# A minibinder against a VRR-NUC domain

The target was a VRR-NUC domain-containing protein from Eubacteriales, possibly one domain of a longer chain. Its site combined an aromatic and aliphatic surface with adjoining, more polar loops, and was covered by a 67-residue binder with three helices and a C-terminal loop. None of the binders was made or assayed, so all structures and binding effects are predictions.

Target sequence: MKGEDLEQATVIQWCNLQSCKYEELKWIFHCPNESKRSPKYGAKLKKLGMRAGVPDILLLAPKGKYLGLAIEMKYGKNKCTIEQAKWLDWLYKQGYMCKVCWSADDAIAVIKEYLGIK

Starting binder: MSEEEKFEKRQEAFIKAMQKHAKFLKKNGFKATKSKEFKKSLKKIAKALQKLYGDNGDFAFVPPFLS

Backbone model:
């Protein structure tokens, strides 16, 4: 499992474990960066340069003035692609809180702050 | 229909599902999260996201209560 995938799995595992205590975490969507399992469809999209670019984590639970939280997970010196940046901008304009995180710890901290978990 | 056109239509469907969800929340307030309509809008988003990543849904996680 690559470092970025491992960090995303860690965040999702944390959310699943905590969802019995904090119900909003039941509304989290994980959008894996995945072409590994579907060589037909995913590989074809990759070959054509077509990627969904949806943020890796969408928490569709409104809080305060925000409709939800969107997190793009990055590893090392990786940067958001043009498609990823367009999605984050669109979500921001819709009223989402948008963050880019480089570790599971960063993403969990953002989720805790968003939901008021201490 | 080309694969590019299929992909673009799937993106449009996801965007529309997200926009309907946002309109619902803005109109009905955040207490609406306890309503059946809120859950239905999440299910529509989940289905659109699964299609965007592949027809079999292997590549998207959806909340257990929506699956």
């Amino acid at each position: 499992m690559k470092g970025e995938d491992l960090e995303q799995a860690t965040v999702i595992q944390w959310c699943n474990l905590q969802s019995c205590k904090y119900e909003e975490l039941k509304w989290i969507f994980h959008c894996p960066n995945e072409s590994k399992r579907s060589p037909k469809y995913g590989a074809k999209l990759k070959k054509l340069g077509m990627r969904a670019g949806v943020p890796d984590i969408l928490l569709l639970a409104p809080k305060g003035k925000y409709l939800g939280l969107a997190i793009e997970m990055k590893y090392g010196k990786n940067k958001c692609t043009i498609e990823q940046a367009k999605w984050l901008d669109w979500l921001y304009k819709q009223g989402y809180m948008c963050k880019v995180c480089w570790s599971a710890d960063d993403a969990i901290a953002v989720i805790k702050e968003y939901l008021g978990i201490k | 229909m080309s694969e590019e056109e299929k992909f673009e239509k799937r993106q449009e469907a996801f965007i529309k599902a997200m926009q309907k969800h946002a309109k619902f929340l803005k109109k009905n307030g955040f207490k609406a999260t306890k309503s059946k309509e809120f859950k239905k809008s999440l299910k529509k988003i989940a289905k659109a996201l699964q299609k965007l990543y592949g027809d079999n849904g292997d590549f998207a996680f959806v909340p257990p209560f929506l699956s």

Each mutant was compared with the reference, the best design up to that point. Edits name binder residues; the residues they touched belong to the target.

## Helix 3 and the flanking contacts

The first mutant was F14Y + L42Q + A60G. Binder Phe14 had rested on Val54 and Trp87, Leu42 on Trp27 and Leu60, and Ala60 had grazed His30 and Pro32. The predicted loss was large. No reliable pose emerged, perhaps because polar groups had entered two hydrophobic contacts.

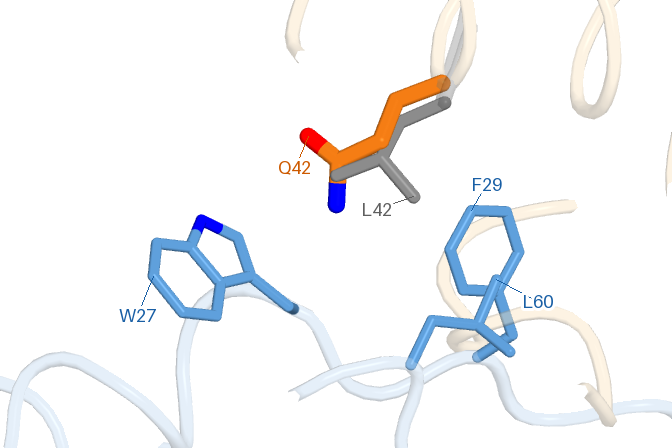
L42Q overlaid on the earlier pose beside target Trp27, Phe29 and Leu60, with the old side chain gray, the new orange and the target blue. These views use one predicted model apiece and draw its polar contacts as dashes; the description keeps to bonds found in a majority of the models.

L42P + F59H replaced the same leucine and a phenylalanine lying against Glu34, Arg37 and Ser38. It underperformed in silico. His59 hydrogen-bonded to Arg37, but Pro42 kept only Trp27 and probably strained helix 3.

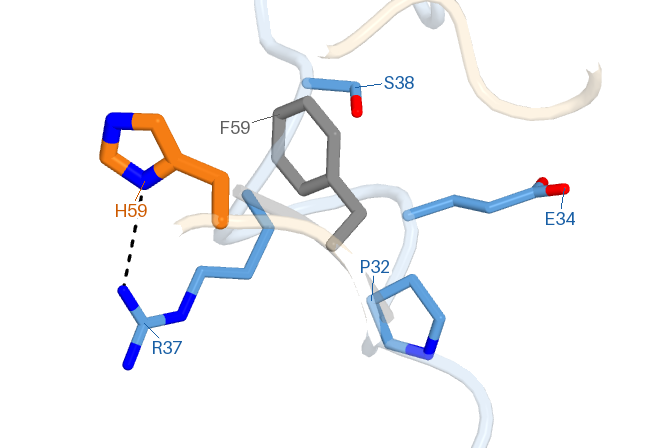
F59H with target Pro32, Glu34, Arg37 and Ser38.

D55L changed an aspartate with no lasting target contact. It came out ahead in the prediction and became the reference. Leu55 packed against Pro32 and Arg37, suggesting that a nonpolar side chain could use surface the carboxylate had left unoccupied.

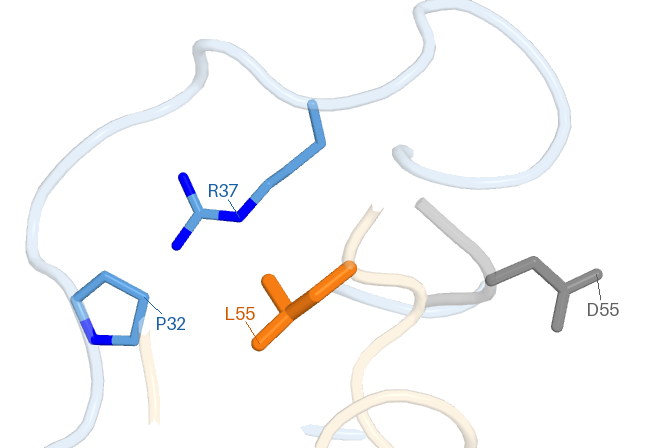
D55L with target Pro32 and Arg37, the old binder overlaid on the new pose.

In F7G + L42I + Y53F, binder Phe7 had touched Ala52, Leu42 had touched Trp27, Phe29 and Leu60, and Tyr53 had touched Val54. A predicted loss followed. The pose shifted, although Ile42 kept its partners and Phe53 added Cys31. Gly7 only brushed Leu48, making the missing ring and glycine's poor helix propensity plausible causes.

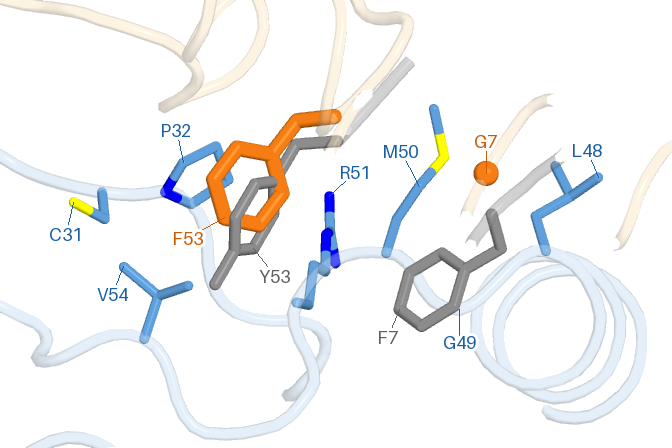
Y53F and F7G with target Cys31, Pro32, Leu48, Met50 and Val54.

## The patch around target Leu45 and Ala52

N56L + D58Q + P64K altered three loosely engaged residues: Asn56 had skimmed Ser38, Pro64 had skimmed Asn16, and Asp58 had no steady partner. The mutant outperformed the reference in silico and replaced it. Leu56 settled against Leu45, Met50, Arg51 and Ala52, a likely source of hydrophobic burial, while Gln58 and Lys64 made little or no contact.

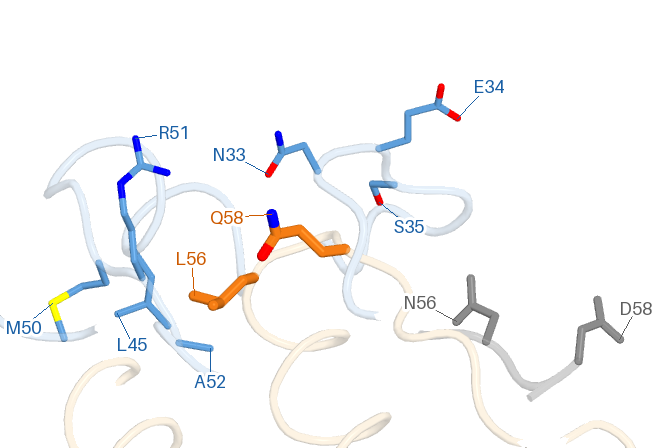
N56L and D58Q with target Asn33, Leu45, Met50, Arg51 and Ala52, the old binder overlaid on the new pose.

L56N alone returned that leucine, with its four partners, to asparagine. It came out behind in the prediction. Asn56 found no stable contact and the pose moved, supporting Leu56 as a contributor to the preceding gain.

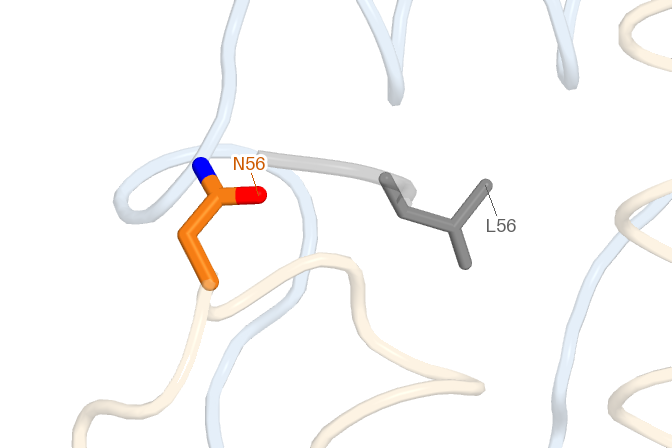
L56N, the old binder overlaid on the new pose, with no target residue close enough to draw.

E3A shortened a glutamate that lay against Lys44 and Leu45. Predicted binding was essentially unchanged, and the edit was not kept. Ala3 touched Tyr41 and Leu45, so the charge appeared dispensable.

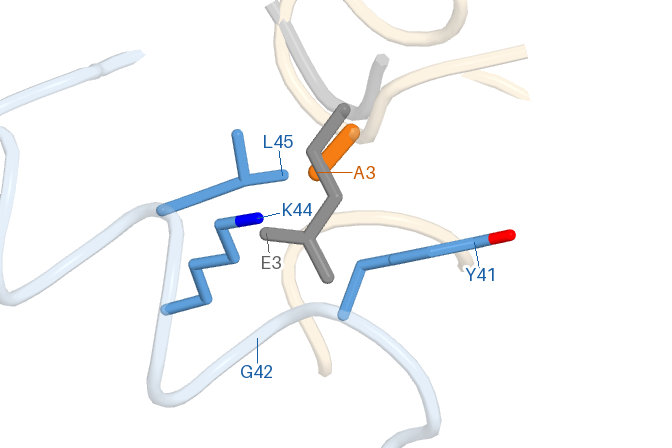
E3A with target Tyr41, Gly42, Lys44 and Leu45.

E3P + Y53L + F59S changed that glutamate again, along with Tyr53, which covered Cys31, Ala52 and Val54, and Phe59, now only glancing off Pro32 and Ser35. The result was a predicted loss. Pro3 touched the same residues as Ala3 had, and Ser59 made faint contacts. Leu53 retained only Cys31, hinting that an aromatic ring spanned this patch better.

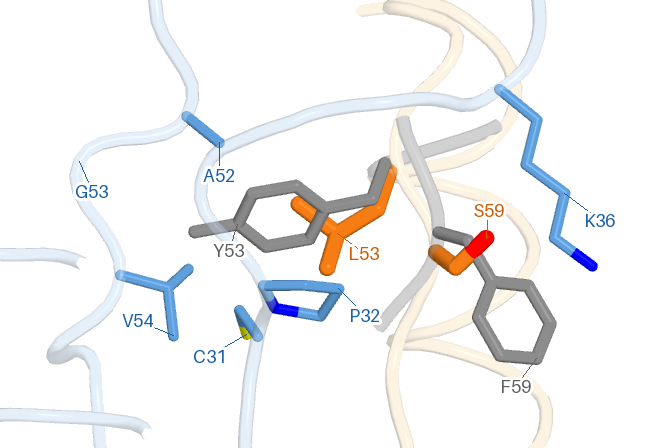
Y53L and F59S with target Cys31, Pro32, Lys36, Ala52 and Val54.

A46S + Q58L replaced an alanine on Phe29 and a glutamine loosely adjoining Pro32, Asn33, Ser35 and Arg37. This mutant underperformed in silico. Leu58 packed against Pro32 and Ser46 stayed on Phe29, where a hydroxyl may have been costly to bury.

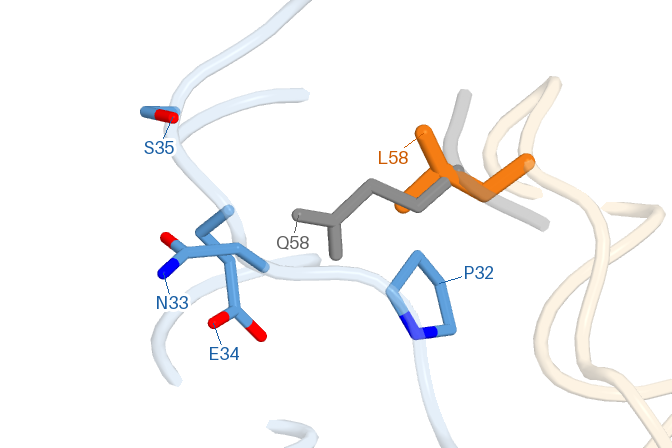
Q58L with target Pro32, Asn33, Glu34 and Ser35.

## The tryptophan surfaces and target Ala52

In I15M + L52F + G54A, binder Ile15 had lain on Trp87 and Trp90, Leu52 on Ala52, and Gly54 had no steady partner. A predicted gain made this the reference. The edited positions kept the same partners, leaving the result largely unexplained by their contacts. Binder Gln58 gained a hydrogen bond to the target's Asn33 backbone, and Ala54 may have stabilized helix 3.

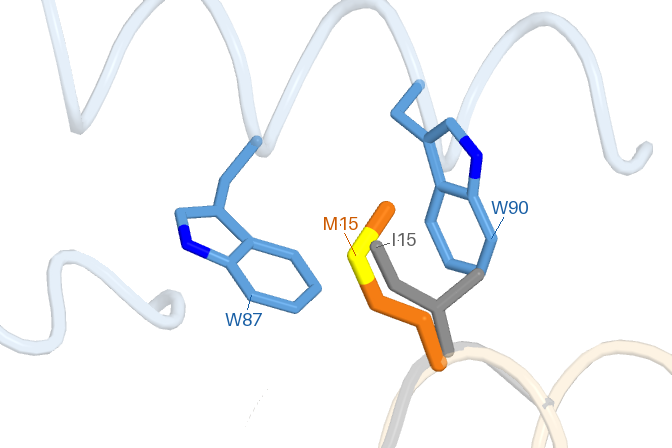
I15M with target Trp87 and Trp90.

F38W + L56Y + Q58H changed Phe38 on Trp27 and Pro62, Leu56 on Leu45 and Ala52, and the glutamine bonded to Asn33. It finished level in the prediction and was set aside. Tyr56 spread further and hydrogen-bonded to the Met50 backbone, His58 preserved the Asn33 bond, and Trp38 lost Pro62. The added contacts brought no clear net benefit.

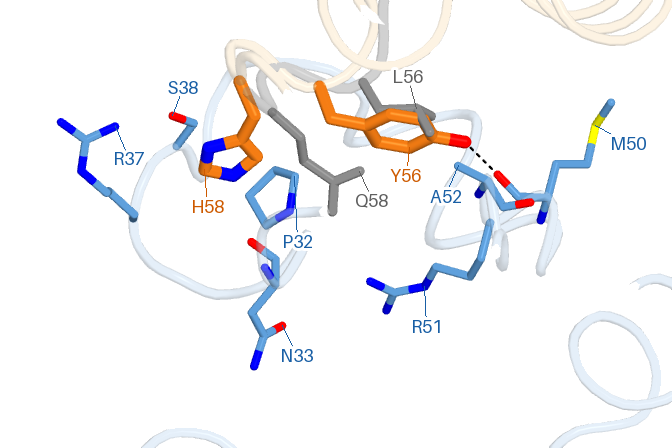
L56Y and Q58H with target Pro32, Asn33, Arg37, Met50, Arg51 and Ala52.

F52M + L66I replaced the ring on target Ala52 and a leucine on Phe29. The pair came out behind in the prediction. Both new side chains scarcely reached those partners, so looser packing at either position could have been responsible.

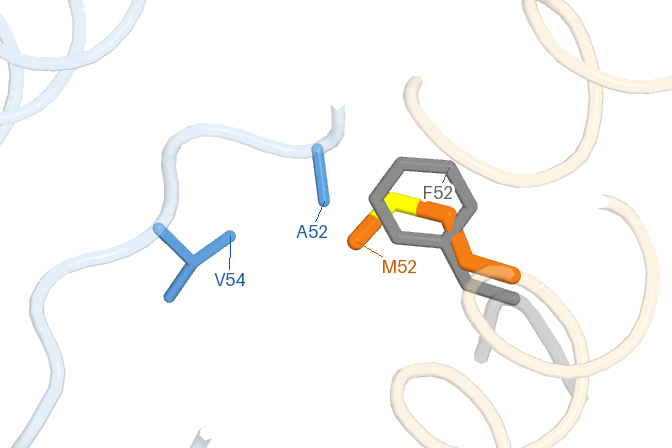
F52M with target Ala52 and Val54.

## The surface around target Pro62 and Leu67

In A22M + F38L + F65I, binder Ala22 had grazed Leu67 and Gln94, Phe38 had covered Trp27 and Pro62, and Phe65 had covered Lys26 and Trp27. The mutant underperformed badly in silico. Met22 reached Leu67, Trp90, Gln94 and Tyr96, but Leu38 lost Pro62 and Ile65 lost Trp27. Crowding at 22 or poorer coverage at 38 was plausible, though neither was isolated.

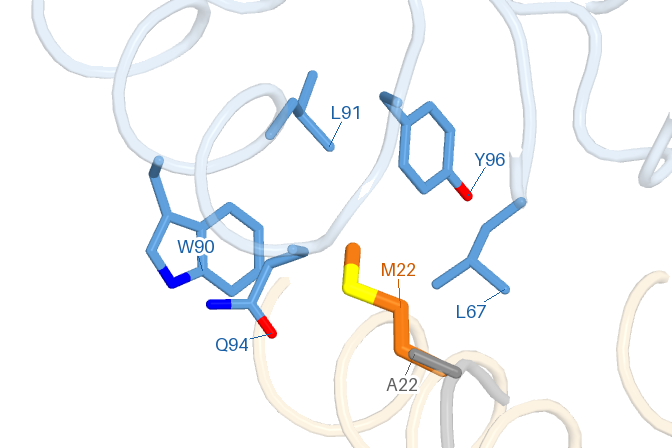
A22M with target Leu67, Trp90, Leu91, Gln94 and Tyr96.

K6L + T33A + A60V changed a lysine without steady contacts, a threonine on Pro62 and an alanine just touching His30. It came out ahead in the prediction, and all three edits were carried forward. Ala33 stayed on Pro62, Leu6 brushed Tyr41, and Val60 brushed His30 and Cys31. These small changes explained little, although binder Glu3 also gained a hydrogen bond to the target's Lys44 backbone.

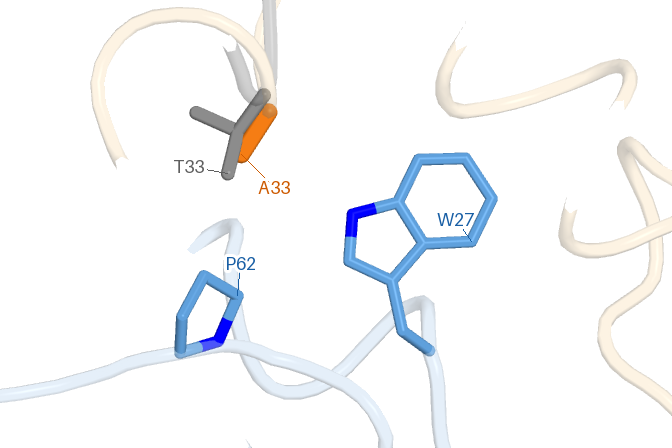
T33A with target Trp27 and Pro62.

F30L + Q58G removed a ring spanning Pro62, Lys65, Tyr66 and Leu67, and a glutamine touching Arg51 and bonded to the Asn33 and Ala52 backbones. The prediction barely moved, so the reference stood. Leu30 kept only Pro62 and Gly58 hardly touched the target, suggesting that the lost contacts were not essential.

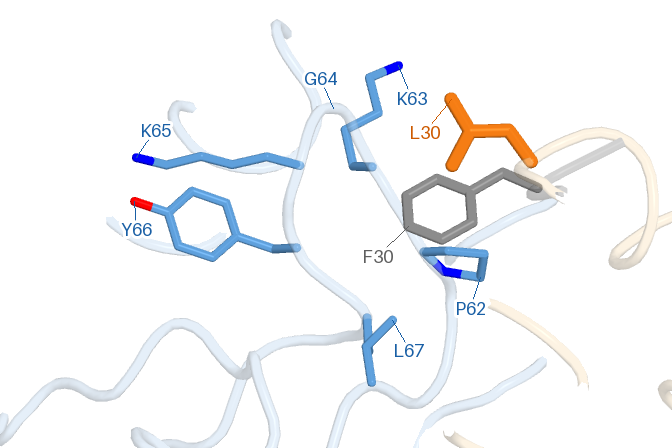
F30L with target Pro62, Lys65, Tyr66 and Leu67.

A22V + F65A replaced an alanine at the edge of Leu67 and the phenylalanine on Lys26 and Trp27. It gave a predicted gain and became the reference. Val22 packed against Trp90, Gln94 and Tyr96, while Ala65 retained Trp27. Valine may have filled the recess without methionine's bulk, and the ring at 65 proved unnecessary in this combination.

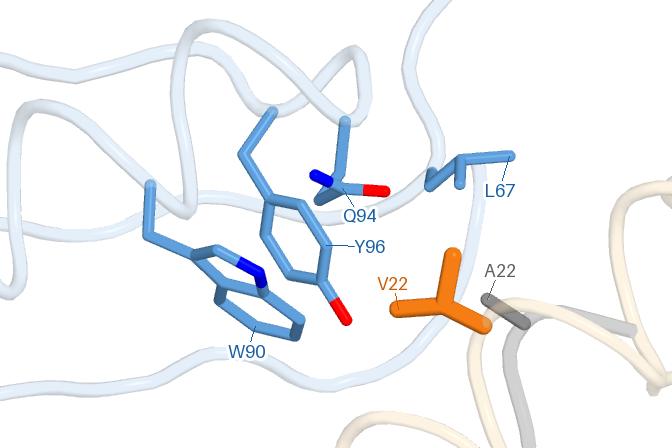
A22V with target Leu67, Trp90, Gln94 and Tyr96.

## The assembled interface

That last mutant was the best overall, with a confidently modelled interface and a large predicted gain over the start. It carried K6L + I15M + A22V + T33A + L52F + G54A + D55L + N56L + D58Q + A60V + P64K + F65A.

Final binder: MSEEELFEKRQEAFMKAMQKHVKFLKKNGFKAAKSKEFKKSLKKIAKALQKFYALLGQFVFVPKALS

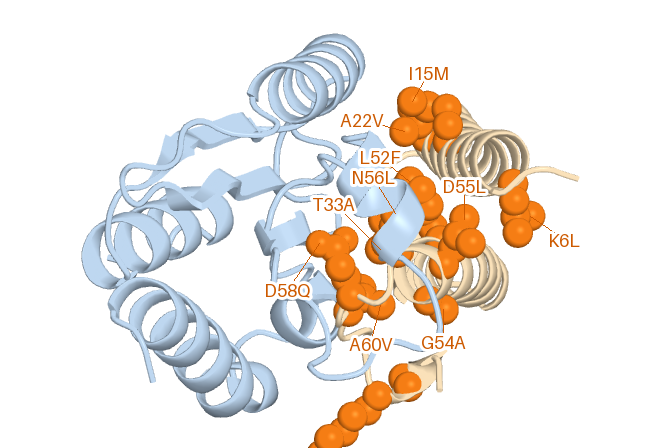
The final complex, target pale blue and binder pale orange, with side chains that differ from the start as orange spheres.

The predictions favored broad hydrophobic coverage. On helix 1, that meant binder Phe7 against target Leu45 and Met50, Phe14, Met15 and Met18 across target Trp87 and Trp90, and a compact valine at 22. On helix 3, it meant binder Phe38 and Leu42 on target Trp27, Ala46 on target Phe29, and aromatic rings at 52 and 53 near target Ala52. Leucines at binder 55 and 56 had the clearest support, each from a single-edit comparison. In the final model, binder Gly57, Phe59 and Phe61 added backbone hydrogen bonds to target Lys36, Glu34 and His30.

Binder positions 3, 30, 58 and 65 appeared more tolerant. The predictions argued against the original polar residues at 55 and 56. Less firmly, since these edits came in groups, they disfavored polar groups at 14, 42 and 46, glycine at 7, proline at 42, and the loss of aromatic rings at 38 and 53.